The starting design is a 92-residue minibinder that lays one strand alongside a strand of its target, an Hcp family type VI secretion system effector, and rests two helices on the neighbouring surface.

Target sequence: MATDFFLDIDDLKIKGEATARHAKDHIDVHSMSFGVTQPHAVGRTGAGLSTGKASFGEIHFTKYTDKASPKLYMAAGSGTHFGKAVFSGFKHGDKPILYFKVTLSDVMVTSFQNSGAGGSEMTEQVSFGYSKIEFEYVEQTKEGGTSGKNLAMFDVREGANS

Starting binder: NLQKLLAELLAETFKRELKKFFKKHPDVYPGYGPDKTPNGDDEYTMNYDPNDPKSDELFEKFMKKFVKKAQKEFKEFLKEYFKKHGKKHHHH

Folding the sequences together gives this model.
């Protein structure tokens, strides 16, 4: 089953063009990438392979150009922070079912780039820095019951500093 | 300080679970695995790409395992953390 991804910035203070009833005016998200970096010590033989602690990096996502694009572009240039950004993943089907969320706090747009290659629509590559990240997975049951799991925290001083 | 430690725990859990995930799914495209760059830091990245036909299944499977494991380790870490720091406060 395909997943529909949506982004809500600051309880829709920045609106996209999503038309789904469960995510109206959210930003449609095309792809997502996130993870951790494990620092290496400098080029010493073997000894530097795992000297630092892993840390979460920025979230990278792609979207098509929509009415949120000018505001995100301006935020990247100005260093504006958003209080919260929520990525939501819904299973595509007759009744969309939320199965995961990623919630970011104290969000900054660290990169905004347009790409207009050969396709029918312009895509934009966007990166978010943040001070806190929470993950939630929602188990699906036949009874329609769900349970969320929340995990915190990643303090990104460098993302907020300048 | 506690929030920094929790963030480090979450990141280490993510890395460990992703390594386990790729070991179980050896036919997975490298975009779900460690470090694609030749220089310095290892990157452990989970991607969702709608052009990859396996992305939906793999993304969901990983997120489920990661979040469940992280919640368990978070709970265990907090128990130990408050046990140690609470006891320090009660020693005179």
């Amino acid at each position: 089953m395909a997943t529909d991804f949506f982004l809500d910035i600051d309880d829709l203070k920045i609106k996209g063009e999503a038309t789904a009833r469960h995510a109206k005016d959210h930003i449609d998200v095309h792809s997502m990438s996130f993870g951790v970096t494990q620092p290496h010590a400098v080029g010493r033989t073997g000894a530097g392979l795992s000297t630092g602690k892993a840390s979460f990096g920025e979230i990278h996502f792609t979207k098509y150009t929509d009415k949120a694009s000018p505001k995100l572009y301006m935020a990247a240039g100005s260093g504006t922070h958003f209080g919260k950004a929520v990525f939501s993943g819904f299973k595509h089907g007759d009744k969309p079912i939320l199965y995961f969320k990623v919630t970011l706090s104290d969000v900054m747009v660290t990169s905004f780039q347009n790409s207009g290659a050969g396709g029918s629509e312009m895509t934009e590559q966007v990166s978010f820095g943040y001070s806190k990240i929470e993950f939630e997975y929602v188990e699906q049951t036949k009874e329609g019951g769900t349970s969320g799991k929340n995990l915190a925290m990643f303090d990104v001083r460098e993302g907020a500093n300048s | 300080n506690l929030q920094k430690l929790l963030a480090e725990l979450l990141a280490e859990t993510f890395k460990r679970e992703l390594k386990k995930f790729f070991k179980k799914h050896p036919d997975v495209y490298p975009g779900y695995g460690p470090d694609k760059t030749p220089n310095g830091d290892d990157e452990y990245t989970m991607n969702y790409d709608p052009n990859d036909p396996k992305s939906d299944e793999l993304f969901e499977k990983f997120m489920k395992k990661f979040v469940k494991k992280a919640q368990k380790e978070f709970k265990e870490f907090l128990k130990e953390y408050f046990k140690k720091h609470g006891k320090k406060h009660h020693h005179h």

The binder's strand 2 pairs through backbone hydrogen bonds with target M32, F34, V36 and Q38. Helices 1 and 2 cover a hydrophobic patch that includes target F34, F56 and F135. Every structure and binding outcome here is predicted by computer rather than measured.

## Step 1: F74I

Is predicted binding preserved, improved or reduced following F74I? Preserved. In helix 2, the phenylalanine rests on target L151, whereas isoleucine only grazes target M153. The ring's contact appears dispensable, and the starting design remains the incumbent, the best so far.

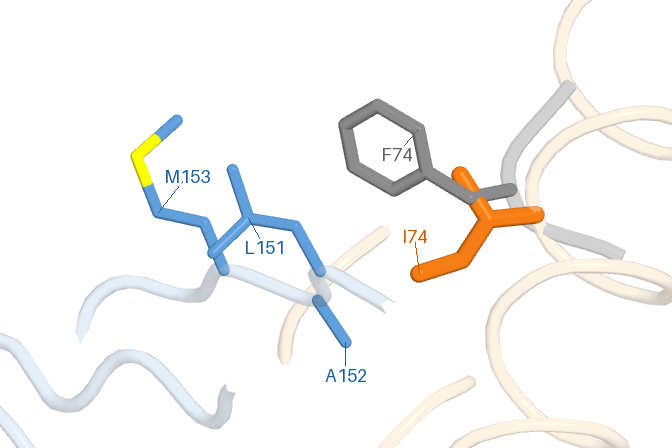
F74I, with the old side chain in gray, the new one in orange, and target L151, A152 and M153 in blue. The close-ups each come from a single predicted structure, whose polar contacts are dashed; some don't hold up in repeat predictions, and the text doesn't count them.

## Step 2: D42A+F74M

Should we expect tighter or looser binding after D42A+F74M? Tighter. In strand 2, alanine keeps the backbone hydrogen bond to target Q38 but gives up the aspartate's contacts with target H40. Methionine, like isoleucine before it, leaves target L151 and brushes M153. These contacts do not explain the gain, and neither substitution can claim it alone. Both enter the incumbent.

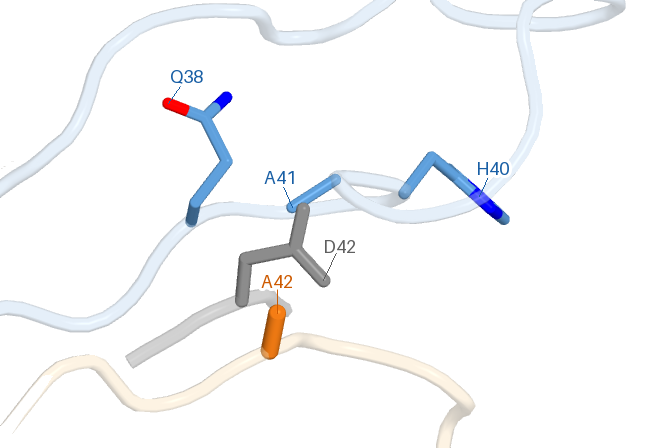
D42A beside target Q38, H40 and A41.

## Step 3: Q71E

Does Q71E hurt the modelled binding? No, it is essentially unchanged. The helix 2 glutamine skims target N150 and L151, while glutamate settles against L151. The closer fit brings no evident benefit, so the incumbent stands.

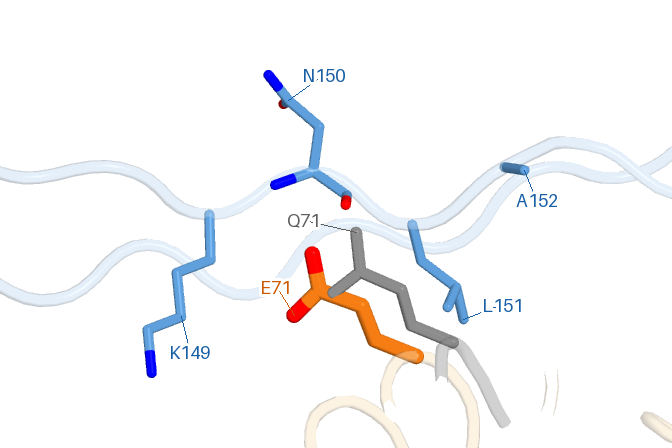
Q71E with target residues K149 to A152.

## Step 4: L10G

Would the L10G variant be preferred over the incumbent? Yes, it is predicted to bind better. In helix 1, leucine lies against target F56, F135, M153 and F154, while glycine scarcely reaches F56 and F154. Meanwhile, binder A11 gains contact with target V36, and binder Y48 meets target M32 and hydrogen-bonds to Y99, though some other contacts go. Glycine usually destabilizes a helix, but removing bulk here may let the binder seat better. L10G is carried forward.

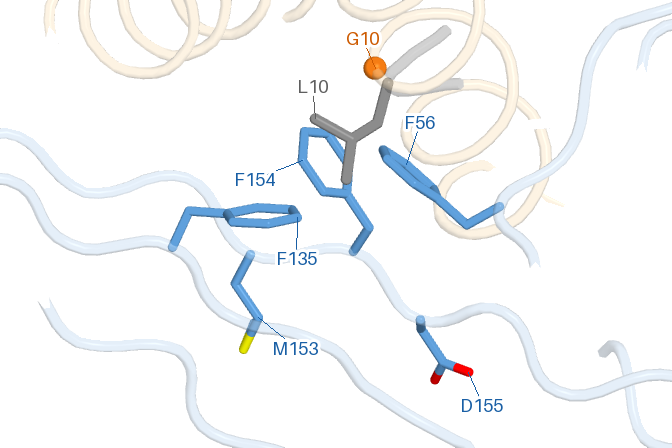
L10G among target F56, F135, M153 and F154.

## Step 5: L6F+A11L

L6F+A11L would impair recognition of the target: true? True, and severely so in the prediction. In helix 1, position 6 loses its faint touch on target F154. Leucine at 11 keeps the alanine's contacts with target A54, S55 and F56 but loses V36, and binder E12 loses its hydrogen bond to the target A54 backbone. Added bulk may displace the helix, though the two substitutions are not tested apart.

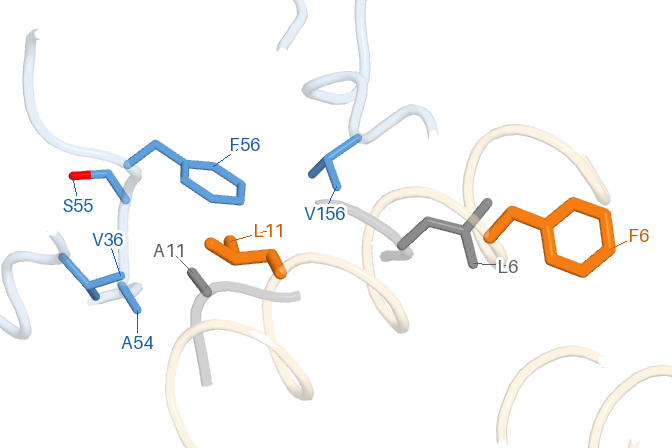
L6F+A11L with target V36, A54, S55, F56 and V156.

## Step 6: Q3F

In what direction, if any, would Q3F move predicted binding? Downward. The glutamine near the start of helix 1 leans on target D155, which phenylalanine hardly reaches. Binder Y48 also loses its contacts with target M32, Y99 and F100. A polar amide is probably a better neighbour for an aspartate than a hydrophobic ring is.

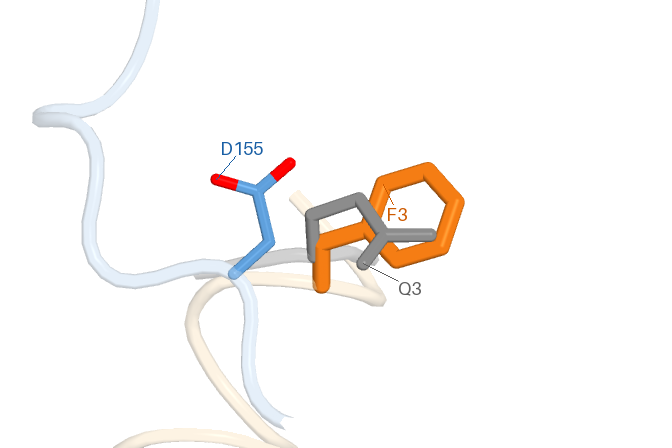
Q3F next to target D155.

## Step 7: M46I

Does M46I preserve, improve or reduce computed binding? It preserves it. Both residues make the strand 2 backbone hydrogen bond to target F34, and isoleucine also nestles against that residue. Its branched side chain generally suits strands, but no advantage emerges, and the incumbent keeps methionine.

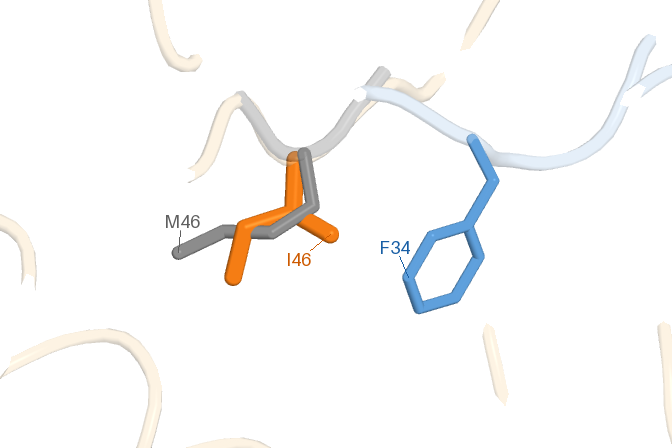
M46I alongside target F34.

## Step 8: M46I+Q71E

Is modelled binding tighter or looser after M46I+Q71E? Neither, really. Isoleucine again meets target F34, while binder M63 loses its contact there. Where glutamine rests on target N150, glutamate hydrogen-bonds to both N150 and the L151 backbone. Such bonds may gain little because they replace bonds to water. The pair is set aside.

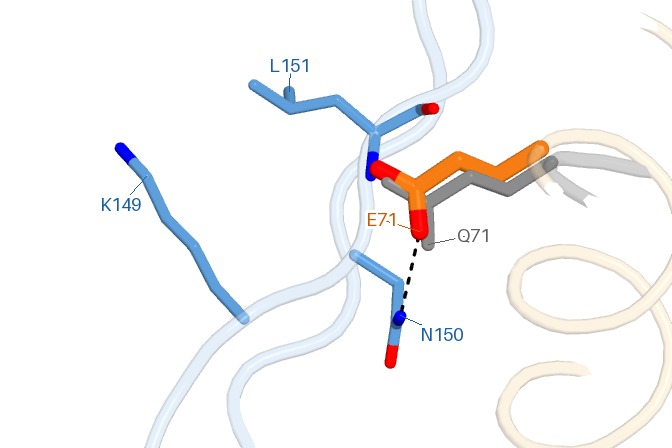
Q71E with target K149, N150 and L151.

## Step 9: D49N

Is D49N expected to hurt binding? No, it makes essentially no difference. The aspartate, in the loop after strand 2, only brushes target H30, and asparagine brushes H30 and S31. Charge seems unimportant at this fringe position, and the incumbent stays.

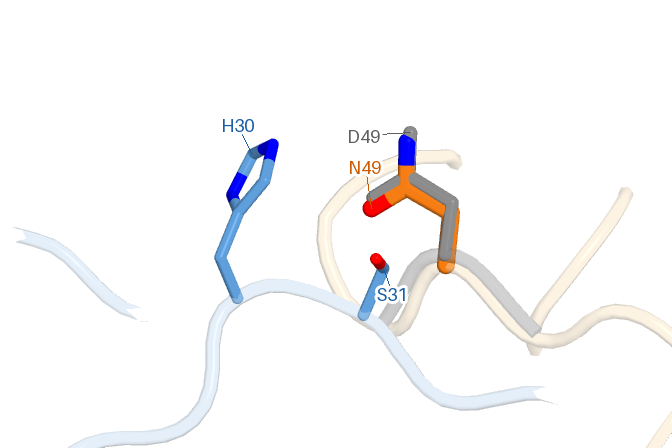
D49N near target H30 and S31.

## Step 10: L6Y+D56N

Would L6Y+D56N be preferred for engaging the target? No, the incumbent is predicted to bind better. Tyrosine makes fuller contact with target F154 than leucine does. In helix 2, however, asparagine loses the aspartate's hydrogen bonds to target T3 and Y99, and binder Y48 loses its own bond to Y99. A carboxylate accepts hydrogen bonds from hydroxyls more strongly than an amide does, which could explain the decline, but L6Y may also contribute.

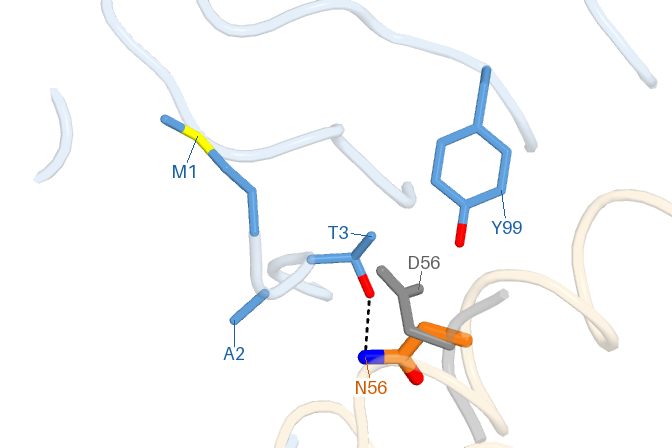
D56N with target M1, A2, T3 and Y99.

## Step 11: A70L

Is it true that A70L would impair recognition? It is, by a large predicted margin. The helix 2 alanine sits just within reach of target A152 and F154, and leucine presses on A152. Contacts then shift along helix 1, where binder Q3, E8 and A11 let go of target D155, K53 and V36, respectively. The larger side chain may act as a wedge.

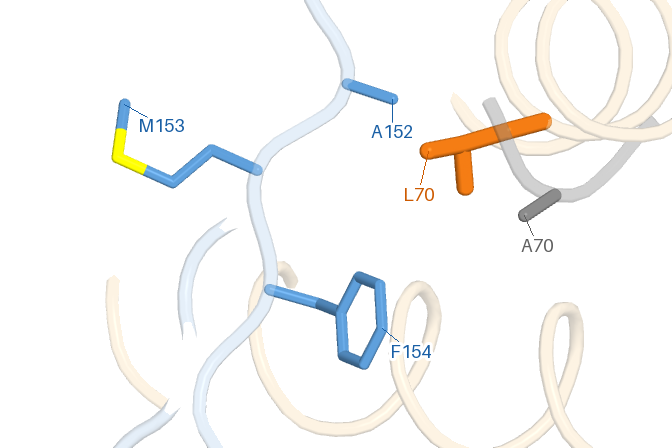
A70L facing target A152, M153 and F154.

## Step 12: M46I+M74L

Which way, if any, would M46I+M74L move computed binding? It stays put. Leucine covers target A152 and F154 just as methionine does. Isoleucine gains contact with target F34 as binder M63 loses it, which looks like an even trade. Neither substitution is kept.

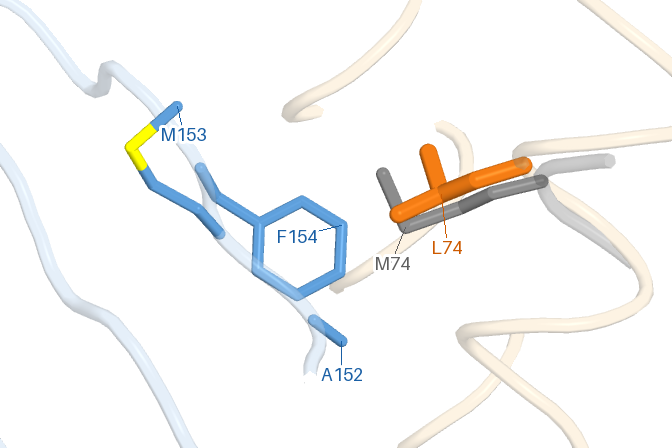
M74L beside target A152, M153 and F154.

## Step 13: M74N

Following M74N, is predicted binding preserved, improved or reduced? Preserved. The shorter, polar asparagine keeps the methionine's contact with target F154 and drops the one with A152. Position 74 apparently does not require a hydrophobic side chain, though the incumbent retains methionine.

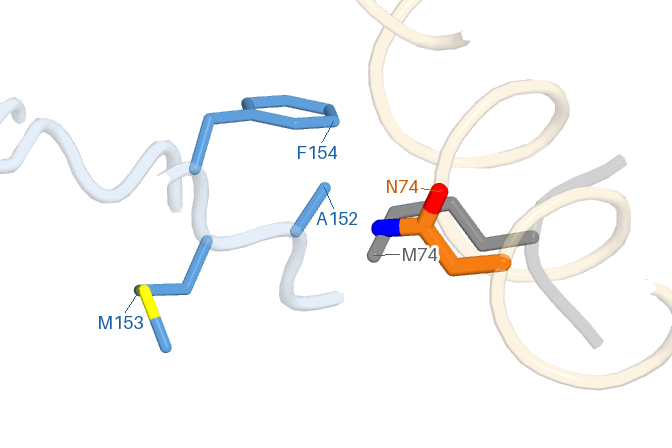
M74N with target A152, M153 and F154.

## Step 14: T45F+M74L

Tighter or looser binding after T45F+M74L? Far looser, by prediction. In the incumbent, the strand 2 threonine lightly touches target S33, F34 and G35, and methionine rests on target A152 and F154. The variant cannot be placed reliably on the target, so its contacts offer no explanation. Since M74L is tolerated in step 12, suspicion falls on T45F, although it is not tested alone.

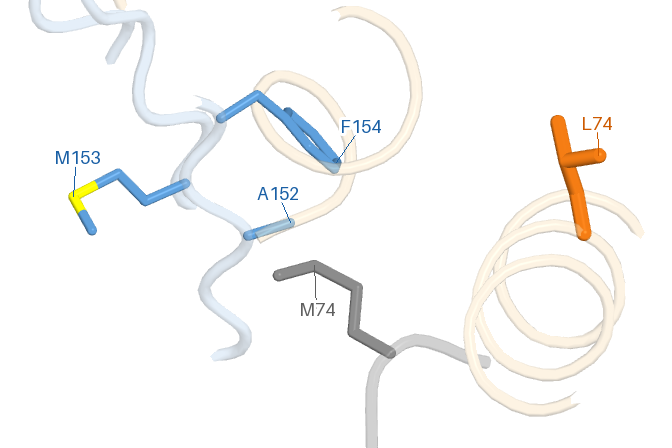
M74L near target A152, M153 and F154, with the variant overlaid on the incumbent's pose.

## Step 15: A42G+Y48F

Does A42G+Y48F hurt? Yes, modelled binding weakens. Both strand 2 positions keep their backbone hydrogen bonds, to target Q38 and M32. Phenylalanine stays on target F5 and M32 and trades F100 for T3, but lacks the hydroxyl that bonds to Y99. Next to the glycine, binder D41 loses hold of target P39 and H40. The missing hydroxyl, a more flexible strand or both could be responsible.

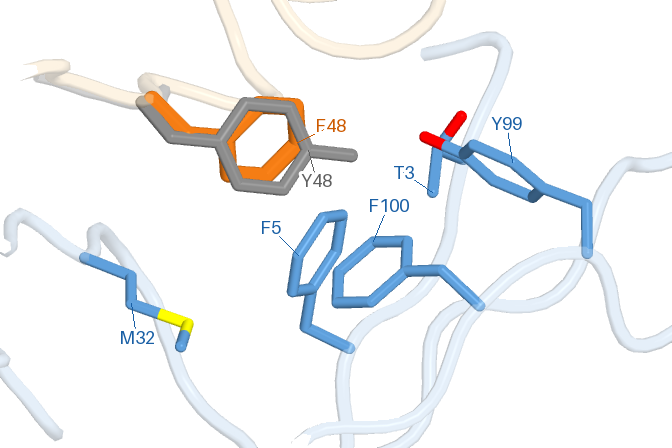
Y48F among target T3, F5, M32, Y99 and F100.

## Step 16: Y44K

Would Y44K be chosen over the incumbent? No, the incumbent is expected to bind far better. The strand 2 tyrosine both pairs with the backbone of target V36 and lies against that residue. With lysine, no trustworthy bound arrangement emerges. A flexible, charged side chain is plausibly a poor replacement for a ring beside valine.

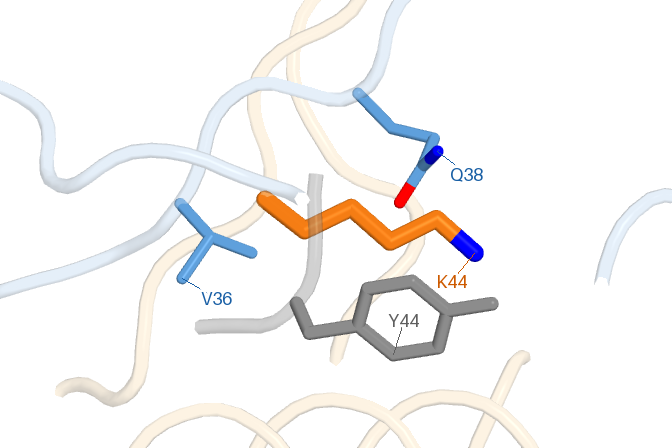
Y44K with target V36 and Q38.

## The resulting design

The best design overall is the incumbent from step 4, carrying L10G+D42A+F74M, and it is predicted to bind far better than the start.

Final binder: NLQKLLAELGAETFKRELKKFFKKHPDVYPGYGPDKTPNGDAEYTMNYDPNDPKSDELFEKFMKKFVKKAQKEMKEFLKEYFKKHGKKHHHH

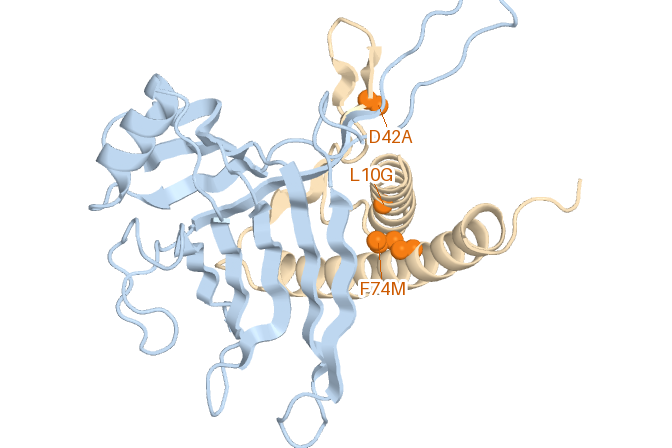
The final complex, with the target in pale blue, the binder in pale orange and the side chains changed by L10G+D42A+F74M as orange spheres.

## What the target wants

The predictions favor a binder strand whose positions 42, 44, 46 and 48 pair with target Q38, V36, F34 and M32. Beside it, binder F14, F59, M63, F66 and V67 cover the hydrophobic surface, while E60 and K68 form salt bridges with target K91 and E139, although no step tests these helix residues.

Among the positions tested, the predictions favor tyrosine at 44, glutamine at 3, and small residues where the helices approach the target: glycine at 10 and alanine at 70. Paired substitutions suggest, less firmly, keeping alanine at 11 and 42, along with binder Y48 and D56 as hydrogen-bond partners for target Y99. Binder positions 46, 49, 71 and 74 tolerate some variety.

They disfavor lysine at 44, leucine at 70, phenylalanine at 3, and possibly aromatic rings at 6 and 45. On this target, added contacts often leave predicted binding unchanged, and leaving the helices room to settle appears to matter more.